# Editing an antibody against a copper chaperone

A lone arginine stood out on the target site, a mostly helical surface rich in glutamates, with a pair of cysteines and a histidine at one edge. The target was a copper chaperone from Actinomycetota, and the binder was an antibody Fv.

Target sequence: MSEQTYTVTGMTCDHCVRSVTEEIGGIDGVTGVVVDLPTGKVTVRSGTALDVADVRGAVEEAGYELTA

Starting design: VH: EVQLVQSGAEVKKPGASVKVSCKASGYTFTDSSIHWVRQAPGQGLEWIGYILVRRGRTTYRRKFQGRVTMTADTSTSTVYMELSSLRSEDTAVYYCARMERIPDRPRFLDYWGQGTLVTVSS VL: DVQVTQSPSSLSASVGDRVTITCRSSQSIEENYGFKDLSWYLHKPGKAPQLLIYEISNRASGVPDRFSGSGSGTDFTLTISSLQPEDFATYYCQQDGLFSITFGQGTKVEIK

Modelled complex:
């Protein structure tokens, strides 16, 4: 069980939260995604640690940028 | 003008596969996902899955997992849906439909193809 | 899986009648990260489905104001305030469950 927090820039609305949640939640092994819109923090729970490249790809597919 | 144009009707035998195409025009193809929805005779609409065009990432309804494959060809702005191991209950009109994937936009299926009748004869 | 159930399955009404169609989901829409992801579609034989309402109550472009949507939680309603001849069709509610989309079974509206 792994939990990691990332910072995503560019999210300004509820639809942004949905897009990021959907793309990250589609990564194999992800069991939970929580987005804090005001801060841009995204907390991801997974069975095993995720490759940051996969998370970055998902965030970019949603239309945003992973900064941390 | 946004348009989705699907390939023509197909008649198949049980056990065969069918591949339906959906050609998009009038918008930025890579800013979308394409969903597939079918309607069997006398039945309601049934969602099959979607493909996110830019990276080709797919999500399929569980009942179709293992039988359906969706692909996108950005050079022709075309999405394909292939359904294998056909059964008579797969007889339906198959629609492709667009969902915009633009940040800060609500999501819904706003433009639909004309439908493709697939008949699986016993 | 989230399921949505429509009521009634069919109805007959006269031009000018007020028509109400209900949609009930098996899980609250708020469990989907607070998104109001319920839509209504109209489908006529030989034509592609057409979006009517998105996010519970917003009319899609070009949709007449006689169509309205409402509801919250698990219970949602499409209302046609004054039925017109062009409104006979099958209506579907649709819920987006983030990783899956579910349509109701449909409500066929027939004009007497």
């Amino acid at each position: 069980m792994s939990e990691q927090t990332y910072t995503v820039t560019g999210m300004t609305c509820d639809h942004c939260v949905r897009s990021v949640t959907e793309e990250i939640g589609g990564i194999d092994g992800v069991t939970g995604v929580v987005v804090d819109l005001p801060t841009g923090k995204v907390t991801v729970r997974s069975g095993t640690a995720l490759d940051v490249a996969d998370v970055r790809g998902a965030v970019e597919e949603a239309g945003y940028e992973l900064t941390a | 003008e946004v348009q989705l144009v699907q390939s023509g009707a197909e008649v198949k035998k049980p056990g065969a596969s069918v591949k339906v195409s959906c050609k998009a025009s009038g918008y930025t193809f890579t800013d979308s996902s394409i969903h597939w929805v079918r309607q069997a005779p006398g039945q309601g609409l049934e969602w099959i899955g979607y493909i996110l065009v830019r990276r080709g990432r797919t999500t399929y309804r569980r009942k179709f997992q293992g039988r359906v494959t969706m692909t996108a060809d950005t050079s022709t702005s075309t999405v394909y849906m292939e359904l294998s191991s056909l059964r008579s209950e797969d007889t339906a009109v198959y629609y492709c439909a667009r969902m915009e994937r633009i940040p800060d936009r609500p999501r819904f299926l706003d433009y639909w193809g004309q439908g493709t009748l697939v008949t699986v004869s016993s | 899986d989230v399921q949505v159930t429509q009521s009634p399955s069919s109805l007959s009404a006269s031009v000018g009648d007020r028509v109400t169609i209900t949609c009930r989901s098996s899980q609250s829409i708020e469990e989907n990260y607070g998104f109001k992801d319920l839509s209504w579609y109209l489908h006529k034989p030989g034509k592609a489905p057409q979006l009517l309402i998105y996010e519970i109550s917003n009319r899609a472009s070009g949709v007449p104001d006689r169509f309205s949507g409402s509801g919250s939680g698990t219970d949602f309603t499409l209302t046609i305030s004054s039925l017109q001849p062009e409104d006979f069709a099958t209506y579907y509610c649709q819920q987006d469950g983030l990783f899956s989309i579910t349509f109701g079974q449909g409500t066929k509206v027939e004009i007497k």

Every structure here, and every verdict on binding, was computed rather than measured. Antibody residues carry H: for the heavy chain or L: for the light chain, and target residues have no prefix. Numbering runs sequentially along each chain.

At the start, the light chain held the target's arginine, Arg18, between L:Asp37 and L:Asp96. The heavy-chain loop CDR-H2 faced Glu22, Glu23 and Glu61, while CDR-H3 stretched from Glu22 and Glu23 toward Cys13 and His15.

## L:Asp96Glu

Lengthening this CDR-L3 aspartate to glutamate weakened the modelled interaction. L:Asp96 had rested against Arg18 and formed a salt bridge with it. The edited antibody could not be placed reliably, so its contacts were unknown. Since the charge was unchanged, the extra length may have been the problem. The starting design was kept.

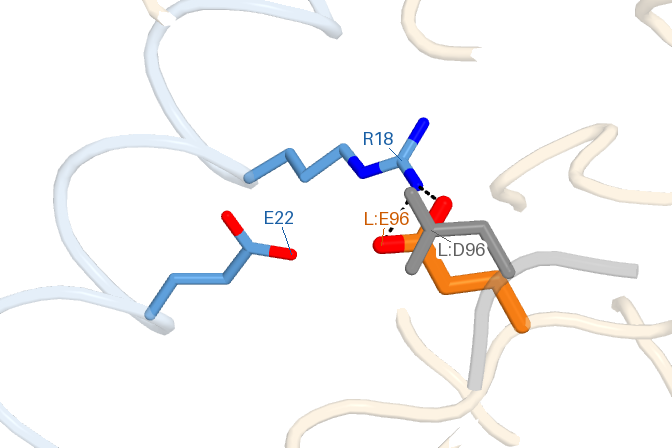
L:Asp96Glu is shown with the old side chain in gray, the new one in orange, and the target's Arg18 and Glu22 in blue. Throughout, dashed lines are the polar contacts of just the one model drawn; only those that persist from model to model count as bonds in the text.

## H:Leu52Arg

With arginine replacing leucine in CDR-H2, the design came out ahead in the prediction. Leucine had simply lain against Glu61. Arginine kept that contact, formed salt bridges with Glu23 and Glu61, and hydrogen-bonded to the Glu61 backbone. Elsewhere, Arg18 gained a hydrogen bond with the L:Gly97 backbone but lost its close packing with L:Asp37 and L:Asp96. A hydrogen-bond donor probably suited this acidic patch better than a plain hydrocarbon. This became the best design so far.

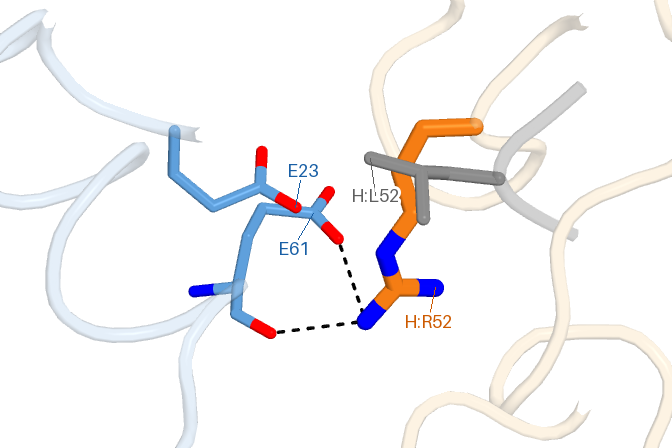
H:Leu52Arg is shown beside the target's Glu23 and Glu61.

## L:Asp37Tyr

Tyrosine at this CDR-L1 position left predicted affinity about where it was. The aspartate's salt bridge to Arg18 gave way to packing against the same residue. Aromatic rings can sit favorably against arginine, so one interaction may have paid for the other. The edit was not carried forward.

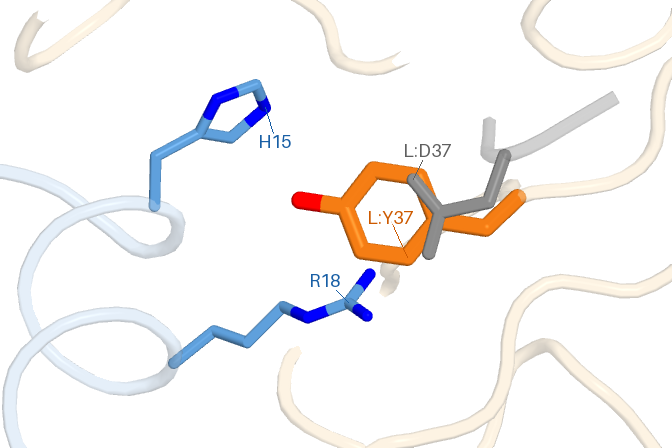
L:Asp37Tyr appears with the target's His15 and Arg18.

## H:Ile102Gly

Trimming this CDR-H3 isoleucine to glycine made no real difference to the score. Isoleucine had no consistent contact with the target, and glycine only grazed Ala62, so there seemed to be little at the interface to lose. Isoleucine stayed.

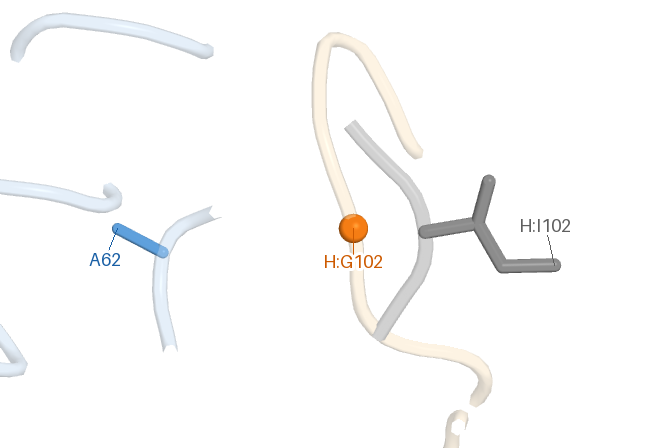
H:Ile102Gly is drawn near the target's Ala62.

## H:Arg52Tyr

Exchanging the new CDR-H2 arginine for tyrosine gave a design level with the best design so far. The salt bridges from this position disappeared, but tyrosine still lay against Glu61 and hydrogen-bonded to it. Among other shifts, H:Asp104 gained a hydrogen bond to Tyr64 and H:Tyr50 lost its own to Glu22. Together, leucine, arginine and tyrosine suggested that a polar contact with Glu61 mattered more here than charge itself. Arginine was retained.

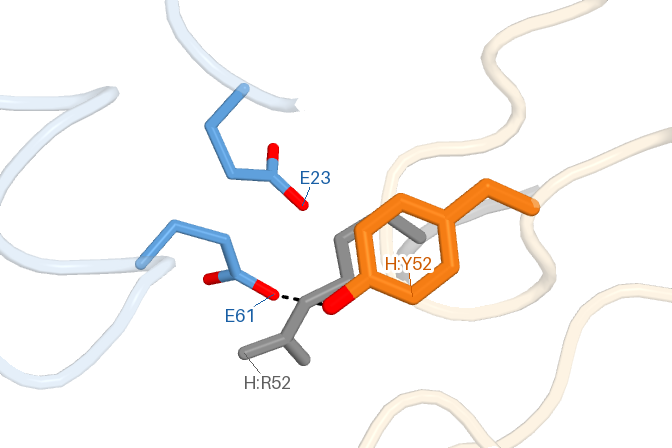
H:Arg52Tyr is shown with the target's Glu23 and Glu61.

## H:Arg57Gly

Predicted affinity fell when this CDR-H2 arginine became glycine. It had leaned on Glu23 and paired with its charge. No dependable structure emerged for the variant, but glycine has no side chain to do either job, and it may also have loosened the loop. The edit was dropped.

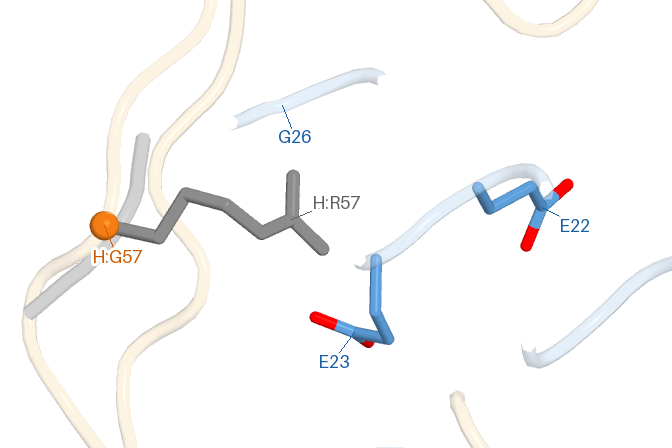
H:Arg57Gly appears alongside the target's Glu22, Glu23 and Gly26.

## H:Asp104Gly

The modelled interaction held steady with glycine in place of this CDR-H3 aspartate. Aspartate had sat against Cys13, whereas glycine merely brushed Cys13, His15, Cys16 and Tyr64. The carboxylate apparently added little on balance, and the best design so far was unchanged.

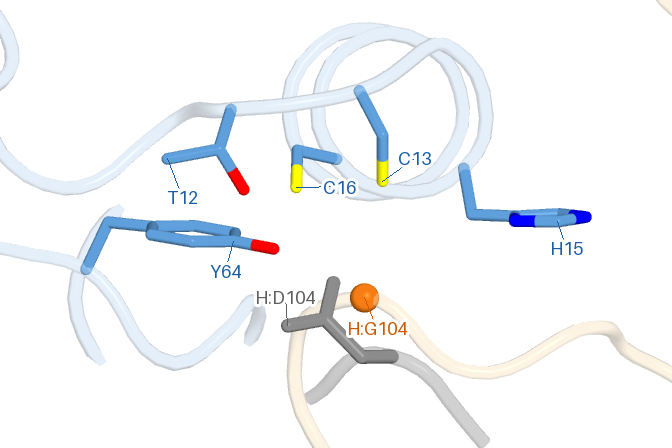
H:Asp104Gly is drawn with the target's Thr12, Cys13, His15, Cys16 and Tyr64.

## L:Asn32Trp

Putting tryptophan in place of asparagine in CDR-L1 produced a near tie in the prediction. Neither residue made lasting contact with the target, although L:Asp96 regained its packing against Arg18. The added bulk presumably had nothing to press against, and it was not kept.

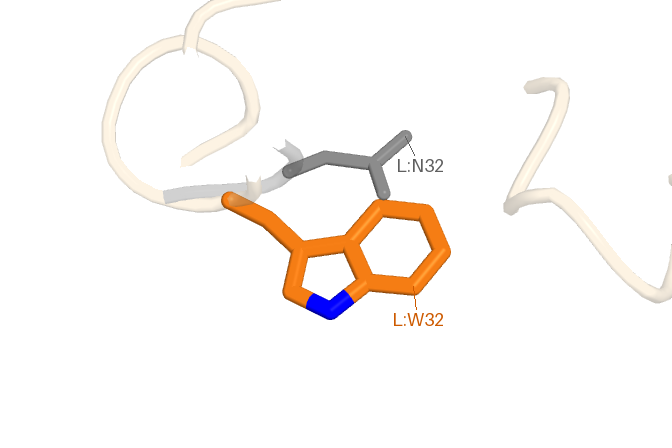
L:Asn32Trp is shown with the old binder laid onto the new pose and no target residue close enough to draw.

## H:Val53Leu, H:Arg55Lys, H:Arg107Pro and L:Glu31Asp

Made together, these four edits gave a design that was superior by the score, and the antibody shifted on the target. In CDR-H2, H:Arg55 had rested on Gly57 and Glu61. Lysine lay along Glu60 and Glu61, forming a salt bridge to Glu60 and a hydrogen bond from its backbone to Glu61. In CDR-H3, H:Arg107 had paired with Glu22 but also sat near the like charge of Arg18. Proline gave up both and settled against Arg18.

H:Leu53 just reached Glu61, where valine had made no regular contact, and neither residue at L:31 engaged the target. H:Arg52 lost its salt bridge and hydrogen bond to Glu61, while the H:Arg54 backbone gained a hydrogen bond to that glutamate. Reaching Glu60 and relieving repulsion at Arg18 were both plausible benefits, but no single edit could be credited. All four were carried forward.

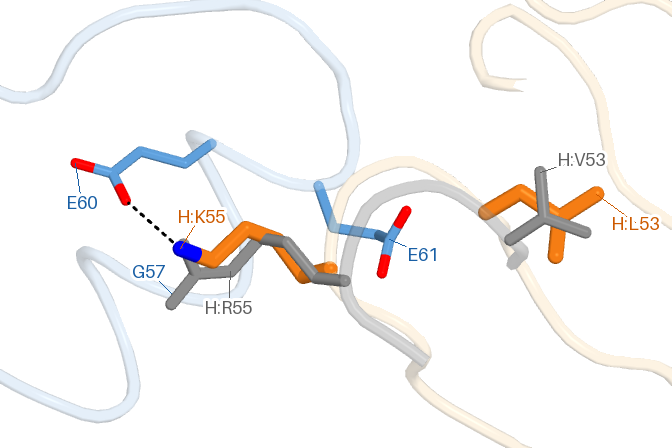
H:Arg55Lys and H:Val53Leu are shown near the target's Gly57, Glu60 and Glu61, with the old binder laid onto the new pose.

## H:Tyr50Lys

Predicted affinity rose sharply when this CDR-H2 tyrosine became lysine. Tyrosine had touched Glu22 and hydrogen-bonded to it, and lysine formed a salt bridge instead. H:Arg52 now paired with Glu22 too, though it no longer packed against Glu23. H:Arg101 gained a hydrogen bond to the Glu61 backbone, and H:Pro103 met Cys16.

A full positive charge likely suited Glu22 better than a neutral hydroxyl, perhaps especially once H:Arg107 was gone. This became the best design so far.

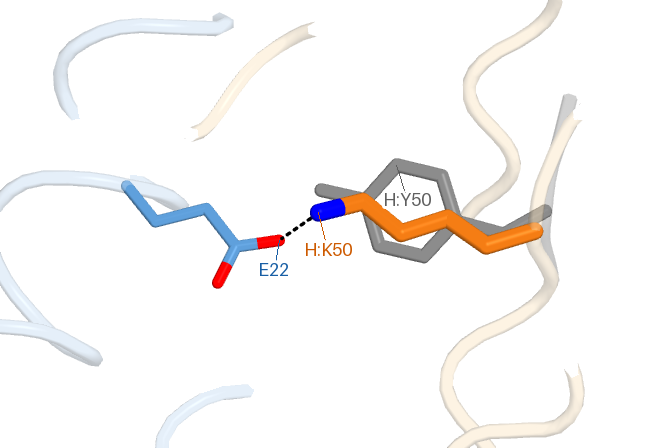
H:Tyr50Lys is drawn beside the target's Glu22.

## H:Lys55Tyr

With tyrosine at this CDR-H2 position, the design came out far behind in the prediction. The ring still lay against Glu60 and Glu61, but the salt bridge to Glu60 became a hydrogen bond. Nearby, H:Leu53 lost its backbone hydrogen bond to Glu61, and H:Arg54 traded its bonds to the Glu61 and Ala62 backbone for the Glu60 backbone. Both the missing charge and the disturbed loop may have contributed. Lysine stayed.

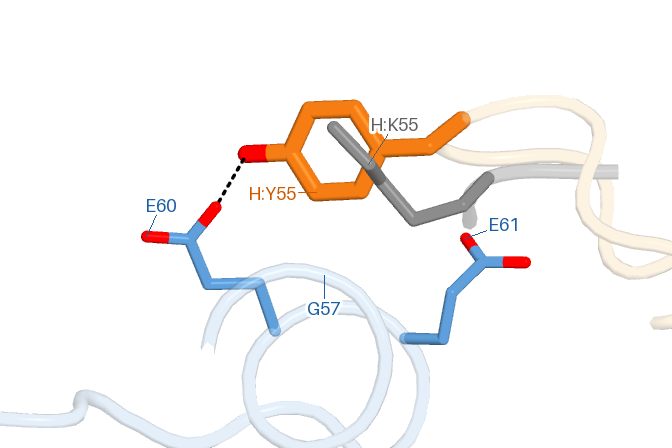
H:Lys55Tyr appears with the target's Gly57, Glu60 and Glu61.

## H:Lys50Leu, H:Leu53Ile, H:Gly56Arg and L:Phe35Asp

The modelled interaction got much weaker under this set of edits. Beforehand, H:Lys50 had paired with Glu22, the backbones of H:Leu53 and H:Gly56 had hydrogen-bonded to Glu61, and L:Phe35 in CDR-L1 had covered Val17, Arg18 and Thr21. The new complex was too uncertain to read. Losing the lysine's charge or the phenylalanine's ring could have been costly, but the effects could not be separated. None of the edits was kept.

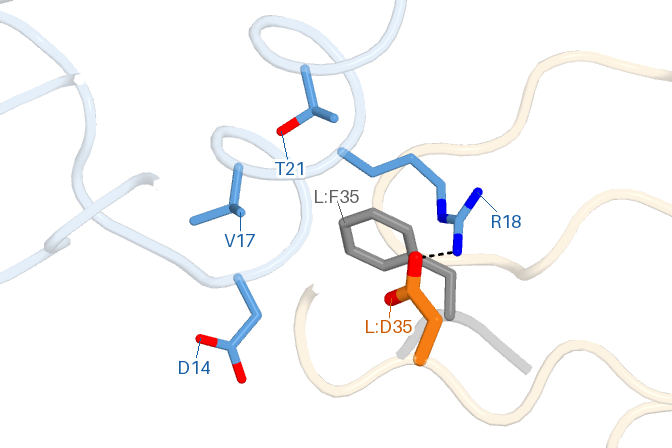
L:Phe35Asp is shown with the target's Asp14, Val17, Arg18 and Thr21.

## H:Asp104Leu

Leucine at this CDR-H3 position scored on a par with aspartate. Both rested against Cys13. With acidic, minimal and hydrophobic residues each performing comparably, the position looked tolerant. Aspartate remained.

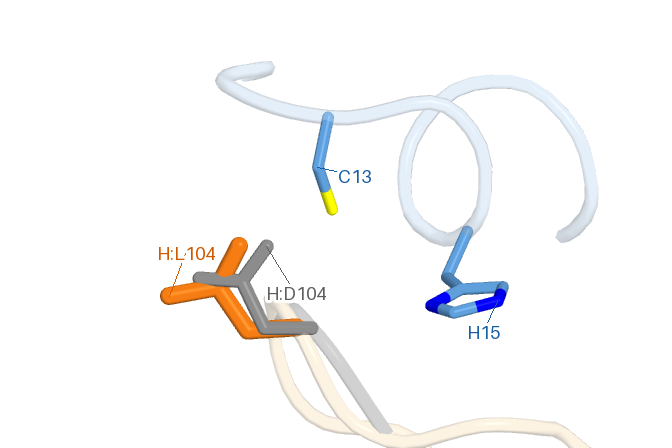
H:Asp104Leu is drawn near the target's Cys13 and His15.

## H:Arg101Trp

Swapping this CDR-H3 arginine for tryptophan made the design far inferior by the score. Arginine had formed salt bridges with Glu22 and Glu23 and a hydrogen bond with the Glu61 backbone. Tryptophan lay against Arg18, Ser19 and Glu22 instead. H:Lys50 picked up a salt bridge to Glu23, but H:Arg52 lost its pairing with Glu22, and CDR-H2 lost hydrogen bonds to Glu61 and Ala62. Aromatic packing seemed a poor substitute for positive charge among these glutamates, and the edit was discarded.

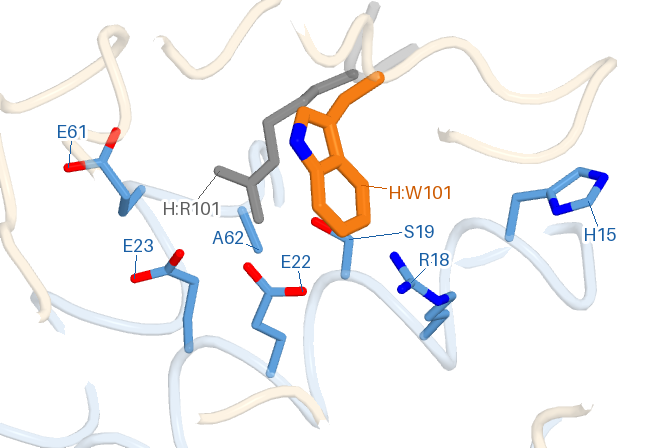
H:Arg101Trp appears among target residues including Arg18, Ser19, Glu22, Glu23 and Glu61.

## H:Pro103Leu

When this CDR-H3 proline became leucine, predicted affinity fell. Proline had fitted against Cys16, while leucine only skimmed Thr12, Cys13, Cys16 and Tyr64. A new salt bridge between H:Arg101 and Glu61 evidently did not compensate. Proline's rigid ring may have helped hold the loop against the target, and it was retained.

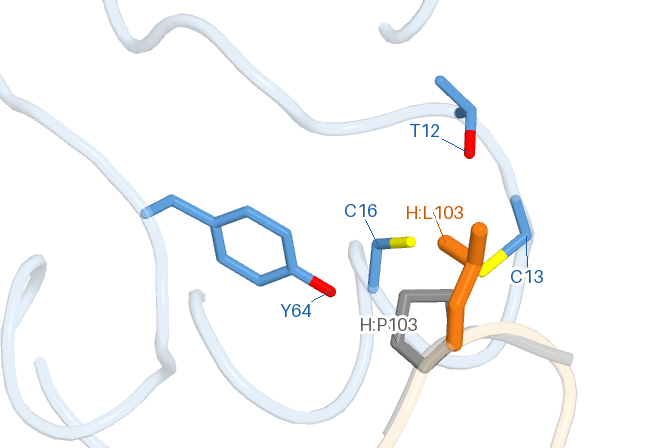
H:Pro103Leu is shown with the target's Thr12, Cys13, Cys16 and Tyr64.

## The final design

The best design overall carried H:Tyr50Lys, H:Leu52Arg, H:Val53Leu, H:Arg55Lys, H:Arg107Pro and L:Glu31Asp. It came out far ahead of the start in the prediction, with a confidently modelled interface.

Final design: VH: EVQLVQSGAEVKKPGASVKVSCKASGYTFTDSSIHWVRQAPGQGLEWIGKIRLRKGRTTYRRKFQGRVTMTADTSTSTVYMELSSLRSEDTAVYYCARMERIPDRPPFLDYWGQGTLVTVSS VL: DVQVTQSPSSLSASVGDRVTITCRSSQSIEDNYGFKDLSWYLHKPGKAPQLLIYEISNRASGVPDRFSGSGSGTDFTLTISSLQPEDFATYYCQQDGLFSITFGQGTKVEIK

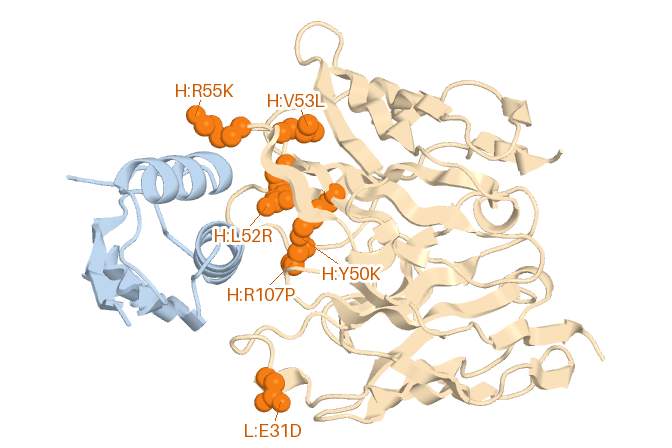
The whole final complex is shown with the target in pale blue, the binder in pale orange, and side chains that differ from the start as orange spheres.

## What this target wants from a binder

Above all, the predictions favored positive side chains facing the target's glutamates: H:Lys50 at Glu22, H:Arg101 at Glu22 and Glu23, H:Arg57 at Glu23, and H:Lys55 at Glu60. Glu61 was held by the CDR-H2 backbone, and nearby H:52 did well with a hydrogen-bond donor, whether arginine or tyrosine.

Around Arg18, the favored design offered acidic or uncharged partners. Aspartate was preferred to glutamate at L:96, while L:37 accepted aspartate or tyrosine. L:Phe35 and H:Pro107 supplied packing, though neither was tested alone. Near the cysteines, proline was preferred to leucine at H:103, whereas H:102 and H:104 tolerated the edits tried.

The predictions argued against replacing the positive residues at H:55 and H:101 with aromatic rings or removing the side chain at H:57, and they gave no reward for extra bulk at L:32, away from the target.